# Reading an antibody interface on the bacterial adapter protein ClpS

Target, the ATP-dependent Clp protease adapter protein ClpS from bacteria: MPKGEREWEQRGVEAEQVDEVSEPPMYRVLLHNDDFTTMEFVIFILENLFGHPSERAFEIMMHVHQRGVGVAGVFPFEVAEAKAKSATELARANEYPLLLTVEEA

Starting antibody, heavy and light variable domains, each chain numbered sequentially from 1: VH: QVQLVQSGAEVKKPGASVKVSCRASGYTLRKKQISWVRQAPGQGLEWMGWIIPGSDLTDYSQKLQGRVTMTTDTSTNTVYMELRTLQSDDTAVYYCARIPLLLPSSDSPHYKDVWGQGTTVTVSS VL: DVVMTQSPLSLPVTLGQPASISCRSSQSLVDRLGNNLLNWFQQGPGQSPRRLIYKASNRFSGVPDRFSGSGSGTDFTLKISRVEAEDVGVYYCMQDRKLQLTFGGGTKVEIK

Co-folded model of the target and the binder:
């Protein structure tokens, strides 16, 4: 009879508490250094496609130049793939071999 | 040499659509960015957008977003620009062009712009 | 959008005399590397445009050295040191600092 009501109420309260909301998996878009793509082009795409302010775009470009690879941005998968594709196609349209890759963050 | 040859003049009524063609000769169109620029009578140049042929990646001017579509037929080496819901202020000469951007500062290569001859579109009732 | 404003609207000039055309942008065209991303185009009567200057001051191959560009930030100038009859036409500035390209309103150069 009433015994289950106390356990039910405690479990009921715990069962109604918020489900843990997990963040979506995030992906890094990586820029890879090469000998042919100009610094001007890299800054342009970081500002115009990846939305970085000029100072930040310059810092990322210099990091890629100095270390061989750098993070252009971090996004959910579909956005990361779309931005990497757009940047790659714009690079090829300007005859640059710029490589962008996407990896899980 | 490289040329962009556009389709002929068109006369349209308000509310109609127009589709202008731009055929490349002397090179393969694939992966070379093509811009569209228009010029209303007695007015300046207005950039409409660009397309990368083959992939058909596009970016349109904010003013024309939703009314303009750019496409490619790689089998005929041709880019198309379609402008819908025409109004009288869409009367203009429409150019396709290959305009390399962000050129290097030092040891400049000999870059070359290529412009189509223009297509006159007249919108009148 | 970056608004590009040219002056004068019309520029009558005597053959052999200098001409000067101004272009002003609503925001800075300088990039983090110090480049000014401004272009100058010329459009002769009944012709398609052609580019004269890129990065504010660099002449394209085949452009006569009487054409020179200068300026930085938001204020730019195209100069023709000695105007020739073939220089008649409308001149446009255009910024490529942003993906959304914009042109100035044009300056008509004509011989008086």
């Amino acid at each position: 009879m009433p015994k289950g009501e106390r356990e039910w109420e405690q479990r009921g309260v715990e069962a109604e508490q918020v489900d843990e909301v997990s963040e979506p998996p995030m992906y890094r878009v990586l820029l890879h250094n090469d000998d042919f793509t100009t610094m001007e082009f890299v800054i342009f795409i970081l500002e115009n496609l990846f939305g970085h302010p000029s100072e930040r775009a310059f810092e990322i470009m210099m990091h890629v130049h100095q270390r061989g690879v750098g993070v252009a941005g971090v996004f959910p998968f579909e956005v990361a793939e779309a931005k990497a594709k757009s940047a790659t196609e714009l690079a090829r349209a300007n005859e640059y071999p710029l490589l962008l890759t996407v990896e899980e963050a | 040499q490289v040329q962009l040859v556009q389709s002929g003049a068109e006369v349209k009524k308000p509310g109609a659509s127009v589709k202008v063609s731009c055929r490349a000769s002397g090179y393969t169109l694939r992966k070379k960015q093509i811009s569209w620029v228009r010029q209303a009578p007695g007015q300046g140049l207005e950039w409409m957008g660009w397309i990368i042929p083959g992939s058909d990646l596009t970016d349109y001017s904010q003013k024309l977003q939703g009314r303009v579509t750019m496409t490619t037929d790689t089998s005929t080496n041709t880019v198309y620009m379609e402008l819908r819901t025409l109004q009288s202020d869409d009367t203009a000469v429409y150019y396709c062009a290959r305009i390399p951007l962000l050129l290097p500062s030092s040891d400049s290569p000999h870059y070359k712009d290529v412009w189509g001859q223009g297509t006159t579109v007249t919108v009148s009732s | 959008d970056v608004v590009m404003t040219q002056s004068p609207l019309s520029l009558p000039v005597t053959l052999g005399q200098p001409a000067s055309i101004s272009c002003r942008s609503s925001q800075s065209l300088v990039d983090r590397l110090g480049n000014n991303l401004l272009n100058w185009f010329q459009q002769g009567p009944g012709q398609s445009p052609r580019r004269l200057i890129y990065k504010a001051s660099n002449r394209f191959s085949g452009v006569p050295d009487r054409f020179s560009g200068s300026g930085s930030g938001t204020d730019f100038t195209l100069k023709i040191s000695r105007v020739e009859a073939e220089d008649v036409g409308v001149y446009y500035c255009m910024q490529d600092r942003k993906l959304q390209l914009t042109f100035g309103g044009g300056t008509k150069v004509e011989i008086k």

Everything said here about structure and binding is computed by a structural model, not measured; the effects are likely but unverified.

## Light CDR-L3 and heavy CDR-H2

Q: Should light L99V, in CDR-L3, go into the affinity-maturation round?

A: No; it is predicted to weaken binding, so the parent sequence stays as it is. Light Leu99 lies against target Phe44 and Asn48, and its backbone also hydrogen-bonds to Asn48. The model cannot settle the Val99 complex, so there are no new contacts to compare. Valine is smaller than leucine and probably fills this greasy spot less well.

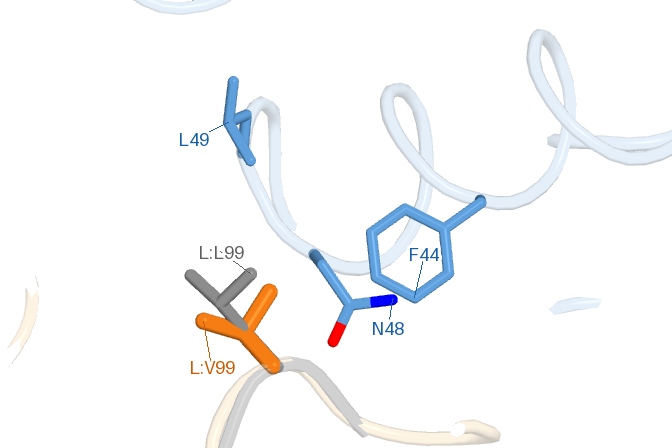
Light L99V beside target Phe44, Asn48 and Leu49, with the old side chain in gray, the new one in orange and the target in blue. Here and below, any dashes link polar atoms that lie close in one sampled model; the text goes by what most predictions agree on, which may be fewer bonds.

Q: What's the binding verdict on heavy I52L/light R97A, which pairs a CDR-H2 mutation with a CDR-L3 one?

A: Unfavorable: weaker binding is predicted, and neither mutation is kept. Heavy Ile52 rests on target Glu89, Leu90 and Ala93, while light Arg97 forms a salt bridge with Glu47 and a hydrogen bond to Ser54. The variant's pose is unreliable. Alanine has no charge to offer Glu47, which may contribute, but the two mutations cannot be separated here.

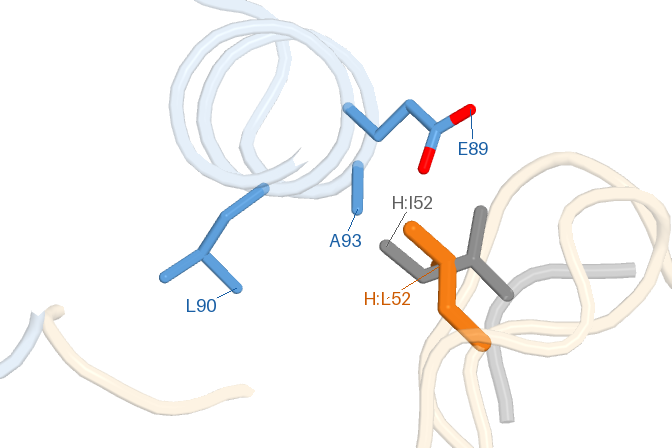
Heavy I52L beside target Glu89, Leu90 and Ala93.

Q: Is the heavy I52Y/S105Y variant, changed in CDR-H2 and CDR-H3, predicted to bind the target more strongly?

A: No, it is expected to bind more weakly, and the parent sequence is unchanged. Ile52 sits on target Glu89, Leu90 and Ala93; Ser105 has no lasting contact with the target. No trustworthy arrangement emerges for the two tyrosines. One possibility is that bulky Tyr52 does not fit where isoleucine did, though Tyr105 could share the blame.

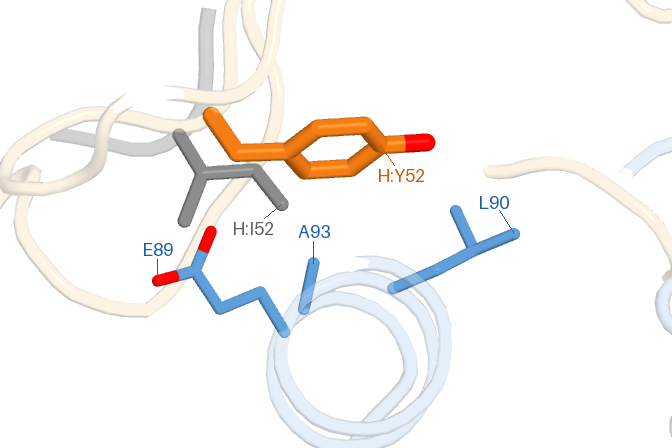
Heavy I52Y beside target Glu89, Leu90 and Ala93.

## Light CDR-L1 and CDR-L3

Q: Where does the light N35F variant, changed in CDR-L1, stand relative to the parent sequence in binding the target?

A: Behind it, by prediction, so Asn35 stays. This asparagine only grazes target Glu40. The model gives no dependable position for Phe35, but a large, nonpolar ring is probably a poor neighbor for a charged glutamate.

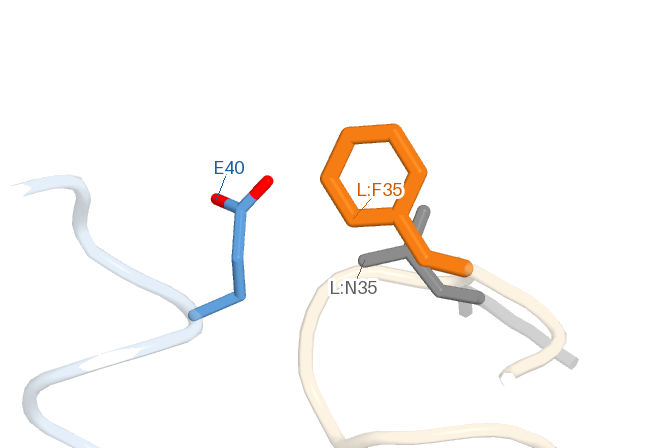
Light N35F beside target Glu40.

Q: Should light L99D, in CDR-L3, go into the affinity-maturation round?

A: No; it is predicted to undermine binding, and Leu99 is retained. The leucine covers target Phe44 and Asn48. The Asp99 complex is not modelled with confidence, but a negative charge is likely to be unwelcome against the aromatic face of Phe44.

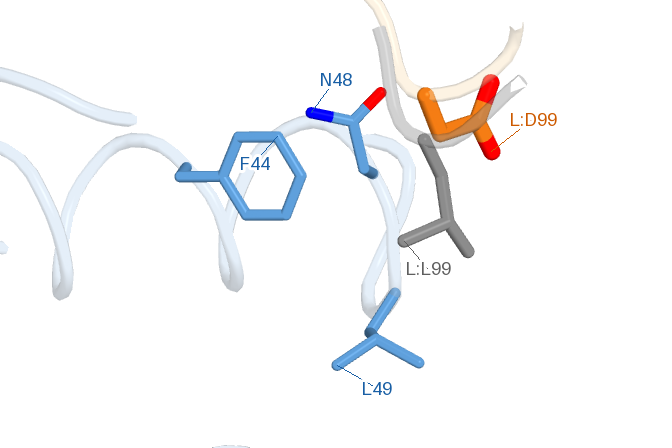
Light L99D beside target Phe44, Asn48 and Leu49.

Q: What's the binding verdict on light D31E/R97I, spanning CDR-L1 and CDR-L3?

A: Unfavorable: the model expects weaker binding, and the parent sequence carries on without either mutation. Asp31 makes only slight contact with target Glu40; Arg97 holds Glu47 through a salt bridge and hydrogen-bonds to Ser54. The new contacts are too uncertain to read. Glu31 keeps a negative charge near Glu40 and Ile97 gives up a positive one near Glu47, so either could plausibly hurt.

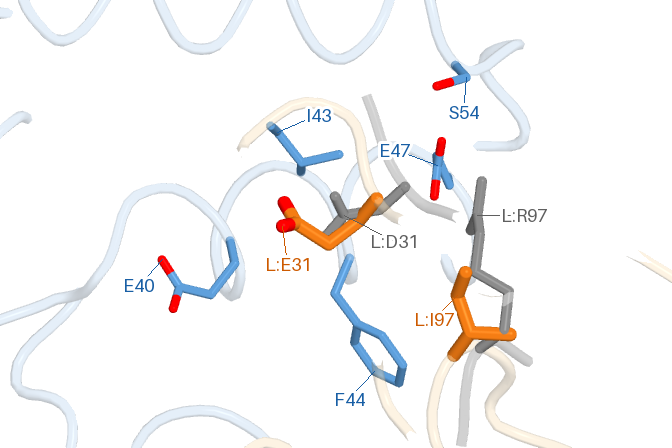
Light D31E and R97I beside target Glu40, Ile43, Phe44, Glu47 and Ser54.

Q: Is the light L33P variant, changed in CDR-L1, predicted to bind the target more strongly?

A: No, it appears to bind more weakly, and Leu33 stays. Leu33 nestles among target Met39, Glu40, Ile43 and Phe58. The proline version has no well-defined pose. Proline is rigid and may disturb the shape of the loop.

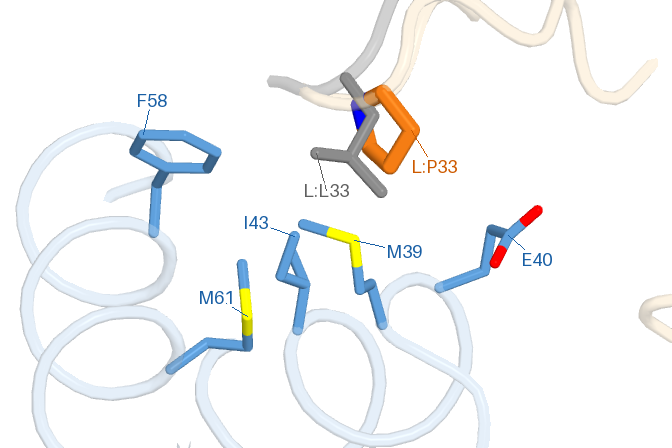
Light L33P beside target Met39, Glu40, Ile43, Phe58 and Met61.

Q: Where does the heavy K31L/light R97S variant, changed in CDR-H1 and CDR-L3, stand against the parent sequence in binding the target?

A: Behind it, the model predicts, so both original residues remain. Heavy Lys31 lightly touches target Arg92 and Ala93, whereas light Arg97 makes the salt bridge with Glu47 and the hydrogen bond to Ser54. The new interface is left unresolved. Serine is polar but uncharged, so losing the attraction to Glu47 may matter; Leu31 was not tested separately.

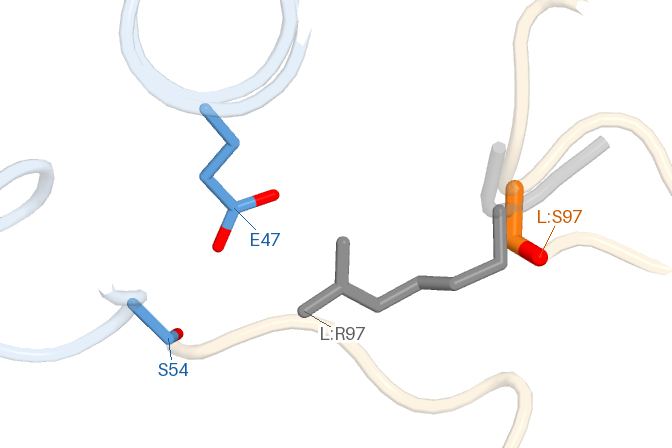
Light R97S beside target Glu47 and Ser54.

## Around target Glu40 and Phe44

Q: Should light D31N, in CDR-L1, go into the affinity-maturation round?

A: Yes; it is predicted to boost binding by a large margin, and it joins the parent sequence. Asp31 merely brushes target Glu40, while Asn31 hydrogen-bonds to it. The likely reason is charge: two acidic side chains repel, whereas neutral asparagine removes the repulsion and can still form a hydrogen bond.

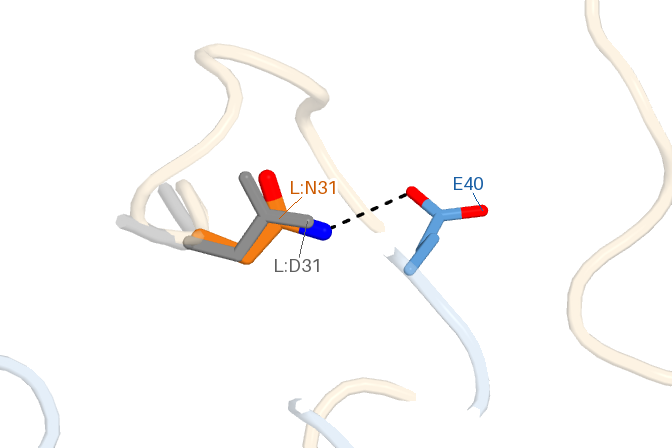
Light D31N beside target Glu40.

Q: What's the binding verdict on heavy L102V/light L99M, which changes both CDR3 loops?

A: Unfavorable: much weaker binding is predicted, and the parent sequence, now with Asn31, is kept. Val102 still lies on target Phe41 and Phe44, adds Glu40, and gains a backbone hydrogen bond to Tyr96. Met99 keeps leucine's contacts with Phe44, Asn48 and Leu49. The hydrogen bond from light Asn31 to Glu40 disappears, which fits a loss, but the contacts don't account for its size or show which mutation is responsible.

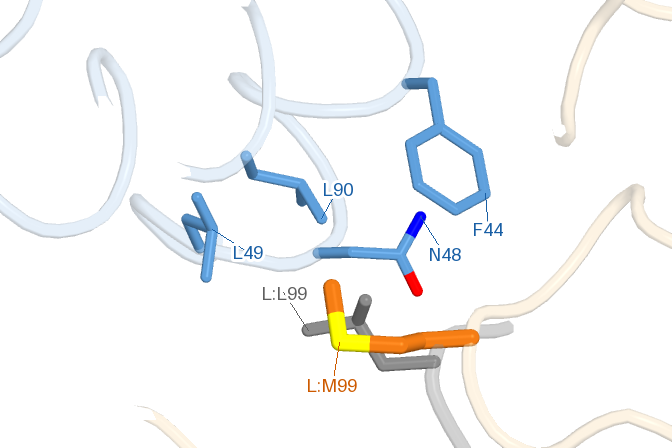
Light L99M beside target Phe44, Asn48, Leu49 and Leu90.

Q: Is the light F60M variant, changed in CDR-L2, predicted to bind the target more strongly?

A: No, it appears comparable, and Phe60 stays. Neither Phe60 nor Met60 has a steady contact with the target, so a neutral result is unsurprising.

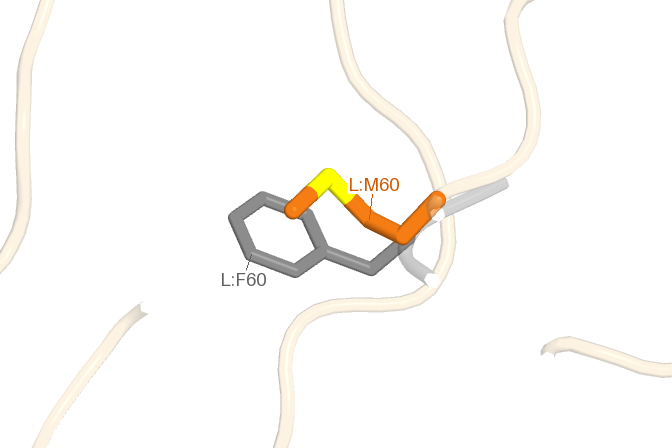
Light F60M, with no target residue close enough to be drawn.

## Around target Glu47 and Glu40

Q: Where does the light R32G variant, changed in CDR-L1, stand relative to the parent sequence in binding the target?

A: Ahead of it, by prediction, and the mutation is carried forward alongside D31N. Arg32 leans on target Ser54 and Phe58. Gly32 gives that up, but its backbone hydrogen-bonds to Glu47, and light Arg97 now packs against Glu47 too. The backbone hydrogen bond from light Leu99 to Asn48 is lost. Perhaps removing a bulky side chain lets the loop sit closer.

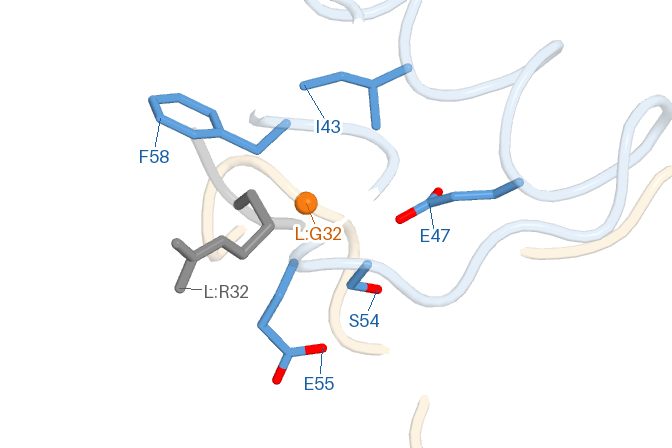
Light R32G beside target Ile43, Glu47, Ser54, Glu55 and Phe58.

Q: Should light R97G, in CDR-L3, go into the affinity-maturation round?

A: No; it is predicted to undermine binding, so Arg97 stays. Arg97 packs on and salt-bridges target Glu47, hydrogen-bonds to Ser54, and uses its backbone to bond Asn48. Gly97 retains only the backbone bond. As this mutation is tested alone, the loss points to the side chain, probably to its positive charge.

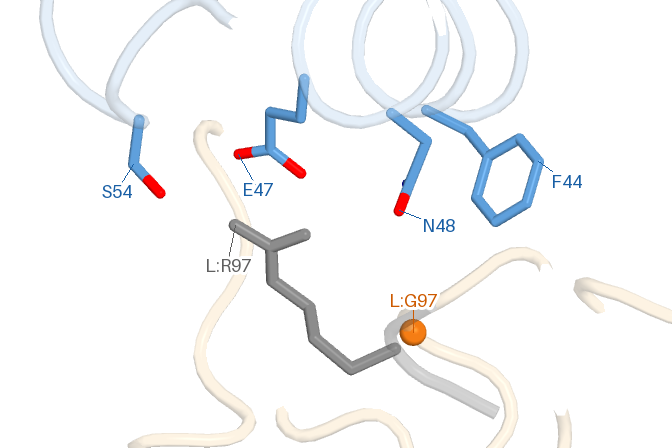
Light R97G beside target Phe44, Glu47, Asn48 and Ser54.

Q: What's the binding verdict on light K55G, in CDR-L2?

A: Unfavorable: weaker binding is predicted, and Lys55 is retained. Lys55 forms a salt bridge with target Glu40; Gly55 touches nothing steadily. The hydrogen bonds from light Asn31 and Asn35 to Glu40 vanish as well. Without a positive charge here, Glu40 is probably held less firmly.

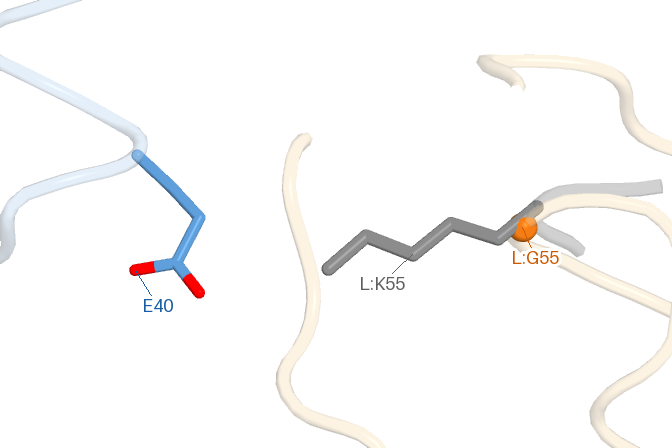
Light K55G beside target Glu40.

Q: Is the light R97K variant, changed in CDR-L3, predicted to bind the target more strongly?

A: No, it appears about equal, and the parent sequence keeps arginine. Lys97 holds the backbone bond to target Asn48 but shows neither the salt bridge to Glu47 nor the bond to Ser54. Light Leu99 regains its backbone bond to Asn48, while heavy Trp50 loses its packing on Leu90. Lysine's preserved positive charge may still help near Glu47, though the contacts alone don't explain the tie.

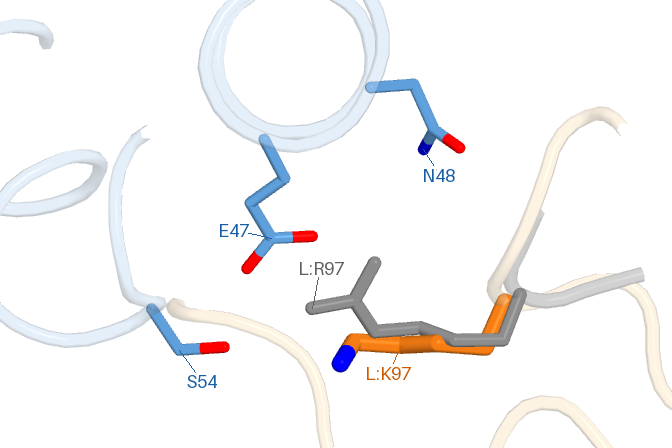
Light R97K beside target Glu47, Asn48 and Ser54.

## Heavy CDR-H1 and light CDR-L1

Q: Where does the heavy Q33R/light L33I variant stand relative to the parent sequence in binding the target?

A: Ahead of it, the model predicts, and both mutations are adopted. Heavy Arg33, like Gln33, just skims target Leu90 and Ala93. Light Ile33 stays on Glu40 and Ile43 but drops Leu33's contacts with Met39 and Phe58. These contacts don't explain the gain, and the pair cannot be split.

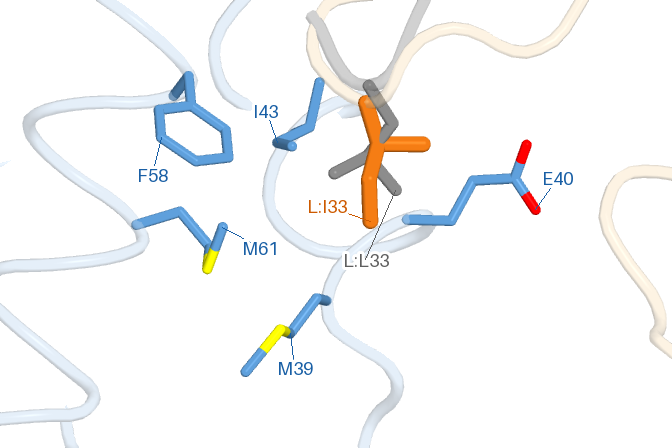
Light L33I beside target Met39, Glu40, Ile43, Phe58 and Met61.

## The overall best

This last variant is the overall best, with heavy Q33R and light D31N, R32G and L33I. It is predicted to bind far more strongly than the starting antibody: VH: QVQLVQSGAEVKKPGASVKVSCRASGYTLRKKRISWVRQAPGQGLEWMGWIIPGSDLTDYSQKLQGRVTMTTDTSTNTVYMELRTLQSDDTAVYYCARIPLLLPSSDSPHYKDVWGQGTTVTVSS VL: DVVMTQSPLSLPVTLGQPASISCRSSQSLVNGIGNNLLNWFQQGPGQSPRRLIYKASNRFSGVPDRFSGSGSGTDFTLKISRVEAEDVGVYYCMQDRKLQLTFGGGTKVEIK

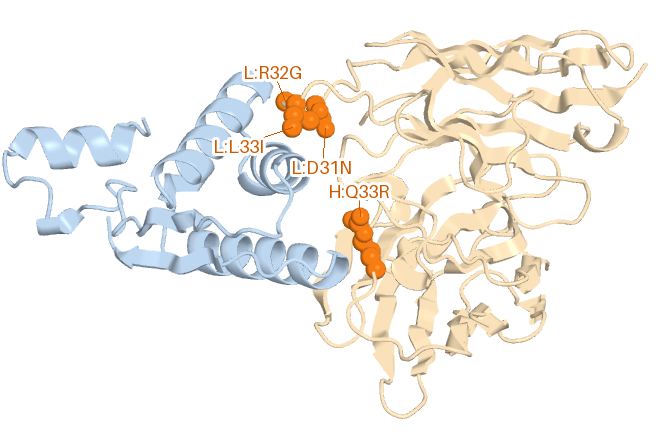
The whole final complex, with ClpS in pale blue, the antibody in pale orange and the side chains that differ from the start as orange spheres.

## What ClpS wants from a binder

The predictions favor a binder that answers the target's acidic residues with positive or neutral polar side chains and covers its greasy patches with well-fitted nonpolar ones.

Target Glu40 is the clearest case. In the final model, light Lys55 salt-bridges it while light Asn31 and Asn35 hydrogen-bond to it. Keep the lysine, prefer asparagine to aspartate at 31, and avoid phenylalanine at 35. Glutamate at 31 also looks unpromising, though it was tried only alongside R97I.

Near target Glu47, light position 97 favors a positive charge: arginine and lysine come out level, and glycine falls behind. Alanine, isoleucine and serine appeared only in losing pairs. At neighboring light position 32, small glycine is preferred to arginine, so more positive charge is not always better.

Light Leu99 suits the patch around target Phe44 and Asn48. Valine and aspartate are each predicted to be worse; methionine remains unclear because it was paired with heavy L102V. Light position 33 favors a nonpolar side chain but not proline, and isoleucine's own share of the final gain is unknown.

On the heavy chain, Ile52 covers target Glu89, Leu90 and Ala93, with Trp50 and Leu57 packing nearby. Leucine and tyrosine at 52 both came with losses, but always beside another mutation, so keeping isoleucine is the cautious choice. Lys31 and Lys32 form salt bridges with target Glu89 and Glu95 in the final model, which argues for preserving positive charge there, although Lys32 was never varied and Lys31 only in a pair.